Student: The target is the DNA-binding transcriptional activator OsmE from Pseudomonas.

Target sequence: MYKKILAATFVLATMAGCSNTTVQNPVDYVTYRNEPLVKQVENGMTRQQVLTIGGEPSTTIERKVNPGTCNNYIMTKDGHRQVYHVSFNSDGRVTNKGFMTCEQREKNEKAM

Starting binder: SAEQQVRIEAEMIVQALEQSKEPPYSDKEFFHYIKSTARDLYGAGEENRYLRRLFIRLVVEFYEKRFGKKLKNYLQQ

Computed backbone of the complex, before any changes:
Amino acid sequence: MYKKILAATFVLATMAGCSNTTVQNPVDYVTYRNEPLVKQVENGMTRQQVLTIGGEPSTTIERKVNPGTCNNYIMTKDGHRQVYHVSFNSDGRVTNKGFMTCEQREKNEKAM
Amino acid sequence: SAEQQVRIEAEMIVQALEQSKEPPYSDKEFFHYIKSTARDLYGAGEENRYLRRLFIRLVVEFYEKRFGKKLKNYLQQ
Repeated sequence: MYKKILAATFVLATMAGCSNTTVQNPVDYVTYRNEPLVKQVENGMTRQQVLTIGGEPSTTIERKVNPGTCNNYIMTKDGHRQVYHVSFNSDGRVTNKGFMTCEQREKNEKAM
Repeated sequence: SAEQQVRIEAEMIVQALEQSKEPPYSDKEFFHYIKSTARDLYGAGEENRYLRRLFIRLVVEFYEKRFGKKLKNYLQQ
């Protein structure tokens, strides 16, 4: 039952439109809801605030469509690894976060 | 349609909450979580407001149905 629901999510997300965008699995918002990055990071936070909450990112890239930077993270819960990103604008303030890599986010922004 | 996708995603979240082994939310925590999740899923900008509000409304409706709660007063916050 649980696995069938996840499979239906992926199928319907791809059928939501003829899009070049990567979509997130909405179940991840429940699974990881108490992880510090997911729970505590909010739009408008500074790089230092995010560093205090989540520690060093795995990688950081420059954003090209919307100027700024993006941090990649790998979170671990119950032996499972999950990618997460936090994006900053040119003023160093959080604008986006979610369950995809910075690279996937960049692709989504280019498709806009 | 975007509205159909939002409905499916809201239902999936509530089903996952129902099956979660973690402690239940307080009502205040739940609304913070759902508003934050809407911004993350659909975007924080004004152009995304309709889908965020639709998502929040549907999550609350499905949550009330599955958990027997009365949360509609929080939709006006």

Tutor: All structures and outcomes here are predicted rather than measured, so real binding may differ.

Student: What do the binder mutations Met12→Gln and His32→Glu do in the first round?

Tutor: Computed binding goes down sharply from the start. Met12, in helix 1, originally rests against the target's Pro26 and Val27, while His32, in helix 2, only grazes the target. The variant cannot be placed reliably, and neither mutation can be blamed alone.

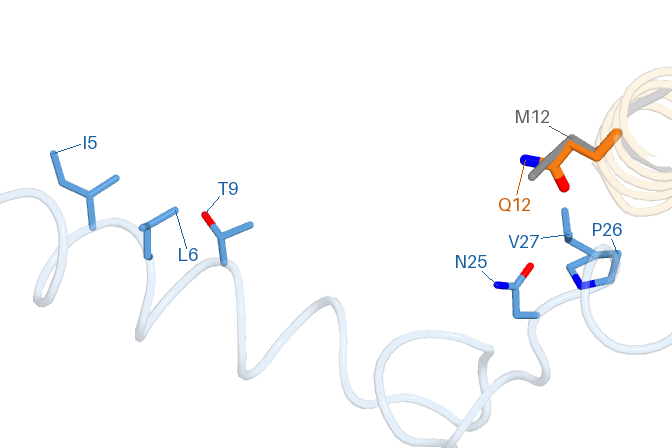
Met12→Gln near target Pro26 and Val27, with the old side chain gray, the new one orange and target residues blue. These views use one predicted model apiece and draw its polar contacts as dashes; the text follows the consensus of the predictions, so the two can differ.

Student: What about Met12→Phe with Tyr33→Asp?

Tutor: This is expected to be a much weaker binder, with no dependable placement. The binder's Tyr33 lies against target Tyr29 and Arg33 and hydrogen-bonds to the Tyr29 backbone. A short, charged aspartate probably cannot replace that ring, though Phe12 may also contribute.

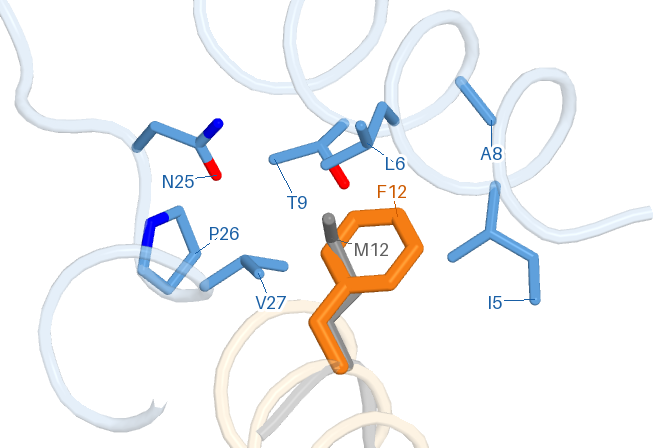
Met12→Phe overlaid on the earlier pose, near target Pro26 and Val27.

Student: And Ile8→Trp with Leu17→Lys, both in helix 1?

Tutor: Computed binding falls far below the start, and the pose is uncertain. Ile8 has no steady contact, but Leu17 touches target Val30, a nonpolar surface that plausibly suits lysine poorly.

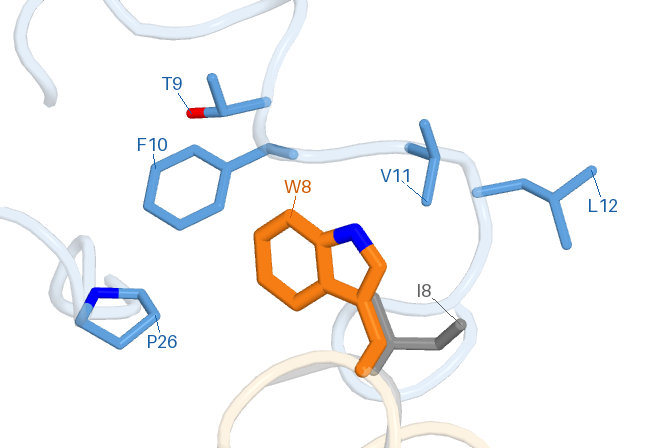
Ile8→Trp near target Phe10, Val11 and Pro26.

Student: How does Tyr33→Trp fare alone?

Tutor: It is expected to be a stronger binder and becomes the running best. Tryptophan keeps the backbone hydrogen bond and the contacts with target Tyr29 and Arg33, and also reaches Val30. Its larger ring probably covers this patch more fully.

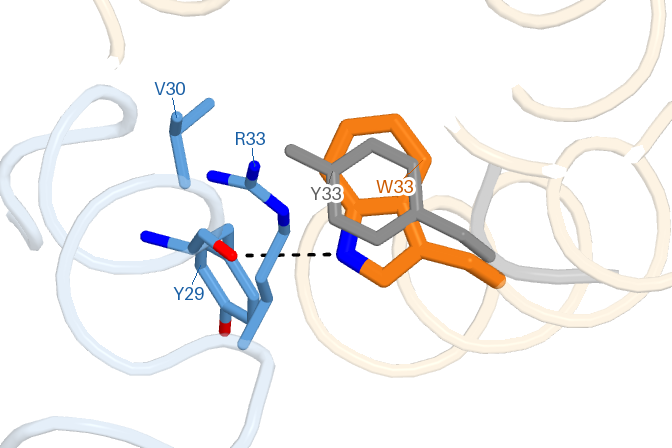
Tyr33→Trp beside target Tyr29, Val30 and Arg33.

Student: With Trp33 kept, what do Thr37→Ile and Asp40→Trp do in helix 2?

Tutor: Computed binding goes down. Both positions still touch target Tyr29, and Trp40 reaches additional residues, but the salt bridge to target Lys97 disappears. The binder's Trp33 also loses its hold on Tyr29, and His32 its hydrogen bond to target Glu42. The added bulk apparently cannot compensate.

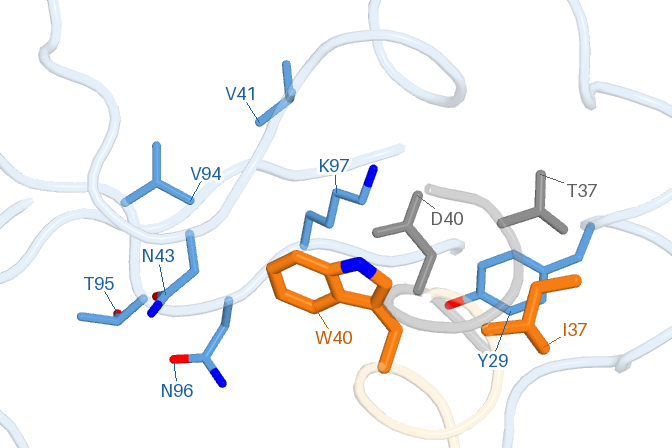
Thr37→Ile and Asp40→Trp near target Tyr29, Asn43 and Lys97.

Student: What happens with Glu22→Gly in the binder's loop?

Tutor: A much weaker binder is expected, with no reliable pose. Glu22 touches target Arg33, hydrogen-bonds to Asn34 and forms a salt bridge with Lys77. Glycine removes the whole side chain and may also loosen the loop.

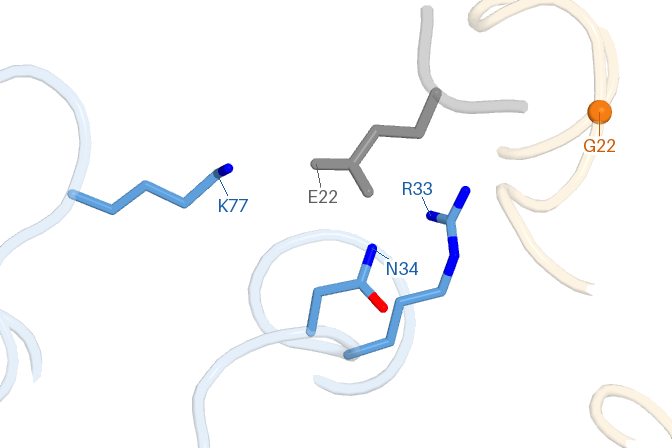
Glu22→Gly overlaid on the earlier pose, near target Arg33, Asn34 and Lys77.

Student: And Glu22→Leu together with Tyr25→Phe?

Tutor: Computed binding is about unchanged, so the running best stays. Both loop residues still lean on target Arg33, although their polar bonds vanish, as does binder Ser20's hydrogen bond to it. Side-chain packing may therefore matter more than charge at position 22.

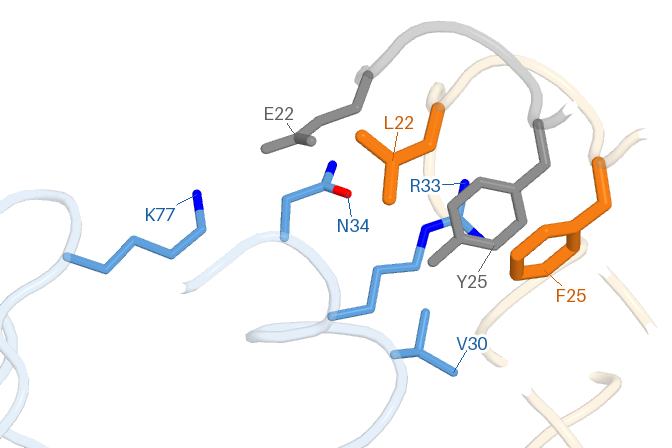
Glu22→Leu and Tyr25→Phe near target Arg33, Asn34 and Lys77.

Student: What does Tyr25→Met do?

Tutor: Computed binding drops steeply. Tyrosine touches and hydrogen-bonds to target Arg33, whereas methionine meets Pro26, Tyr29 and Val30 in a different binder pose, apparently a less favorable one.

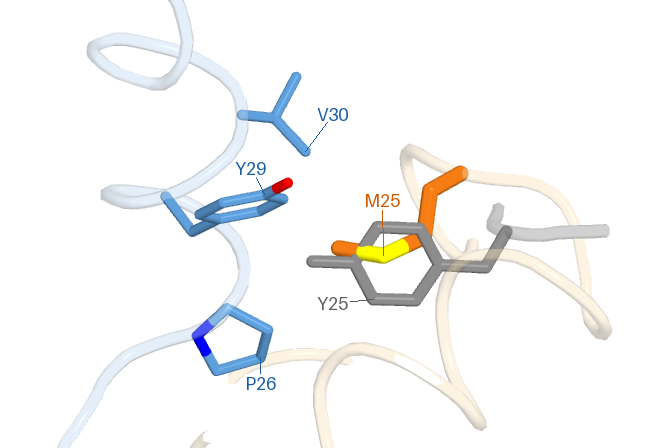
Tyr25→Met near target Pro26, Tyr29 and Val30, with the old binder overlaid on the new pose.

Student: How about Glu11→Leu in helix 1?

Tutor: That is expected to be a far weaker binder, and its placement is uncertain. Glu11 has no steady target contact, so the contacts do not explain this result.

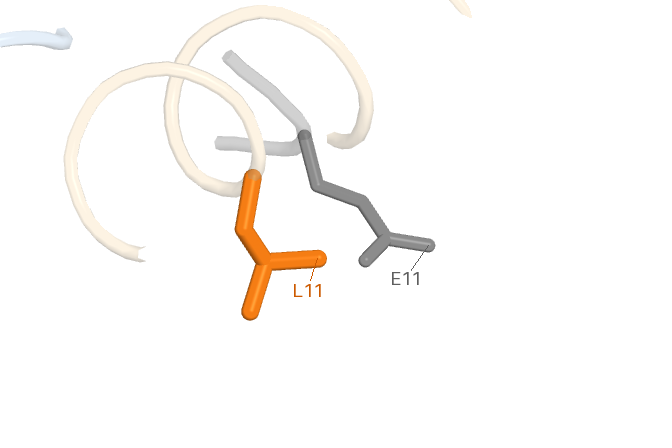
Glu11→Leu overlaid on the earlier pose, with no target residue close enough to draw.

Student: And Ala16→Leu, along the same helix?

Tutor: Computed binding goes far down, leaving no trustworthy pose. Alanine's methyl group sits against target Val27 and Val30, where there is probably too little room for leucine.

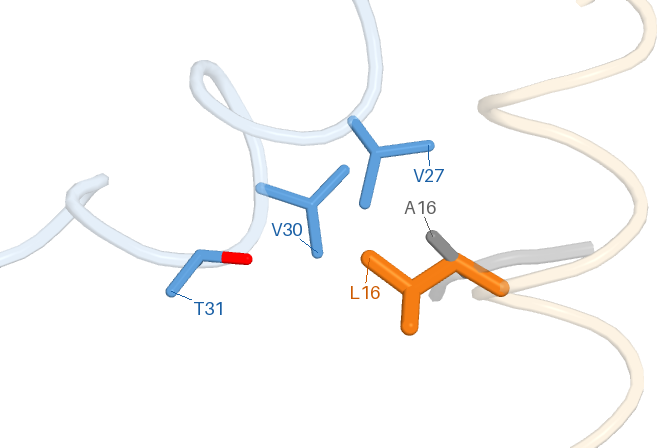
Ala16→Leu overlaid on the earlier pose, near target Val27 and Val30.

Student: What comes of Glu9→Asn with Leu41→Ala?

Tutor: Computed binding goes up, and both join Trp33 in the running best. Position 9 in helix 1 still touches target Pro26, and position 41 in helix 2 still touches target Tyr29. The pose shifts, costing Trp33 its Tyr29 contacts and His32 its bond to target Glu42, so the contacts leave the gain unexplained.

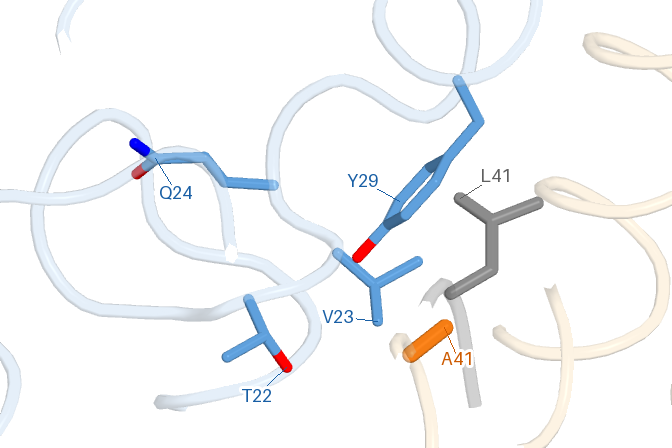
Leu41→Ala near target Gln24 and Tyr29.

Student: From there, what about Ala16→Phe with Trp33→Tyr?

Tutor: The pair is expected to give a much weaker binder, which cannot be placed with confidence. Phenylalanine may crowd target Val27 and Val30, while tyrosine offers less surface to Val30 and Arg33. Both ideas fit earlier rounds, but this one cannot separate them.

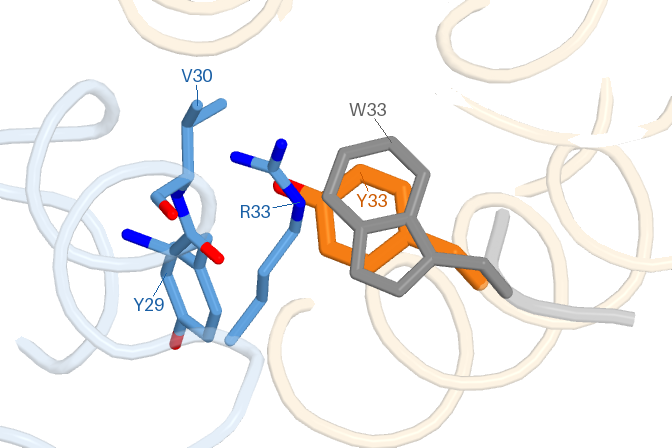
Trp33→Tyr overlaid on the earlier pose, near target Tyr29, Val30 and Arg33.

Student: And Tyr25→Met with Ala41→Leu?

Tutor: This is expected to be a stronger binder, and both are carried forward. Met25 lies against target Arg33 without tyrosine's hydrogen bond, and Leu41 reaches target Gln24 as well as Tyr29. As the pose shifts, binder Trp33 regains its Tyr29 contacts, and binder Pro23's backbone bonds to Arg33 while Ser20's bond is lost. Met25 fares badly in the earlier round with Glu9 present, so its effect seems to depend on context.

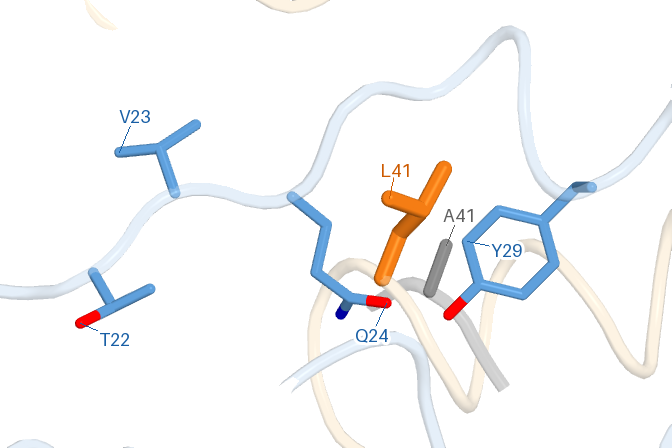
Ala41→Leu near target Gln24 and Tyr29.

Student: What do Thr37→Ile and Asp40→Phe do to that design?

Tutor: Computed binding goes down a long way. Ile37 still meets target Tyr29, but Phe40 leaves it for Asn43 and Asn96 and touches Lys97 without a salt bridge. The binder's Pro23 and Trp33 also lose their hydrogen bonds. Again, a ring seems a poor exchange for the charge.

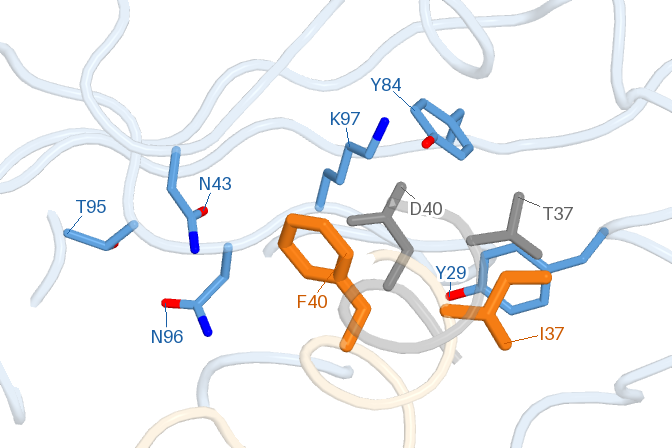
Thr37→Ile and Asp40→Phe near target Tyr29, Asn43, Asn96 and Lys97.

Student: How about Met12→Gln with Pro23→Asp?

Tutor: Computed binding holds about level, and neither is kept. Gln12 retains target Pro26 but loses Val27. Asp23 preserves the bond to target Arg33, which uses the binder's backbone and so need not depend on proline.

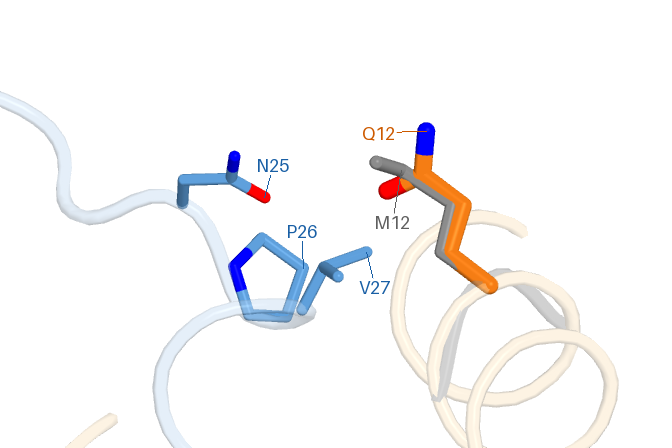
Met12→Gln near target Asn25, Pro26 and Val27.

Student: What does Asp40→Glu do?

Tutor: A weaker binder is expected. Glutamate keeps the contact with target Tyr29 and the Lys97 salt bridge, and adds a backbone hydrogen bond to Gln24. The contacts show no clear cause, though the longer side chain may fit less comfortably.

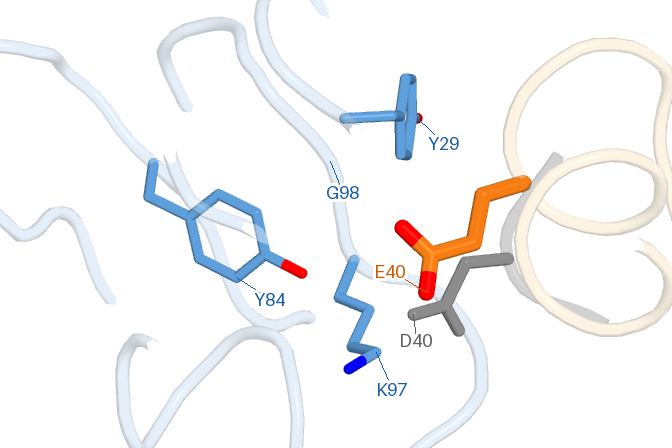
Asp40→Glu near target Tyr29, Tyr84 and Lys97.

Student: And Thr37→Val with Asp40→Asn?

Tutor: Computed binding goes down. Both keep roughly their size and still touch target Tyr29, and Asn40 gains a backbone bond to Gln24. However, the salt bridge to target Lys97 and binder Trp33's hydrogen bond are lost. The missing charge is a plausible cause, though threonine's hydroxyl may matter too.

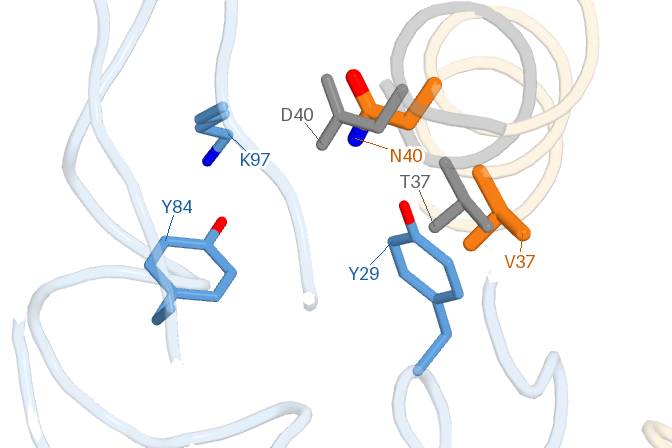
Thr37→Val and Asp40→Asn near target Tyr29, Tyr84 and Lys97.

Student: What about Met12→Arg with Ile13→Trp?

Tutor: This is expected to be a much weaker binder. Arg12 only skims target Pro26 and Val27, where methionine sits closely, while Trp13 keeps Pro26 and adds Val30. Binder Leu17 loses Val30, Glu22 its salt bridge and Pro23 its backbone bond, suggesting that charge or bulk here unsettles neighboring contacts.

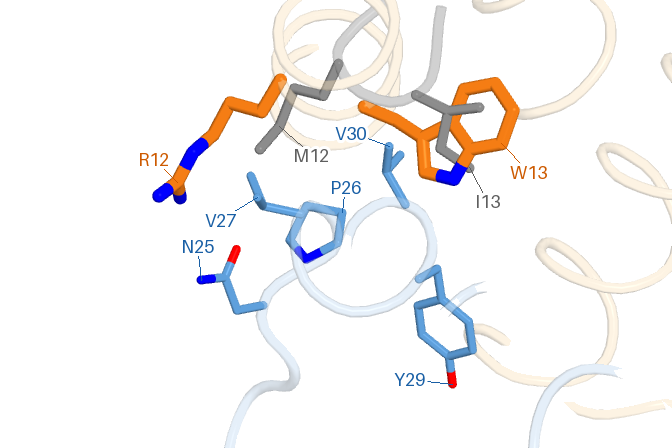
Met12→Arg and Ile13→Trp near target Pro26, Val27 and Val30.

Student: Which design comes out best overall?

Tutor: The one carrying Glu9→Asn, Tyr25→Met and Tyr33→Trp, with Leu41 restored. It is expected to be a far stronger binder than the start, and its interface is predicted with confidence.

Its sequence: SAEQQVRINAEMIVQALEQSKEPPMSDKEFFHWIKSTARDLYGAGEENRYLRRLFIRLVVEFYEKRFGKKLKNYLQQ

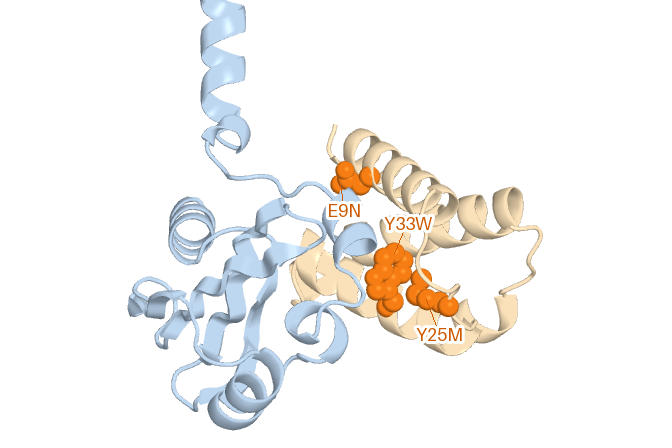
The whole complex, with the target pale blue, the binder pale orange and side chains that differ from the start as orange spheres.

Student: So what does this target want from a binder?

Tutor: The predictions favor close, mostly nonpolar cover over the target's helical patch of Pro26, Val27, Tyr29 and Val30. Binder helix 1 supplies Asn9, Met12, Ile13, a small Ala16 and Leu17. Helix 2 supplies Thr37, Leu41 and Trp33, whose large, hydrogen-bonding ring gives the only gain from a lone mutation.

Around that patch, they favor a short, acidic Asp40 facing target Lys97, while His32 bonds to target Glu42. The binder's loop holds target Arg33 through the backbone at 23 and a sizeable side chain at 25, and Glu22 reaches target Asn34 and Lys77, though its charge appears dispensable.

They disfavor bulk at binder position 16, glycine at 22, leucine at 11 and every tested replacement of Asp40. Paired mutations also caution, less firmly, against charge at 12, 17 or 33.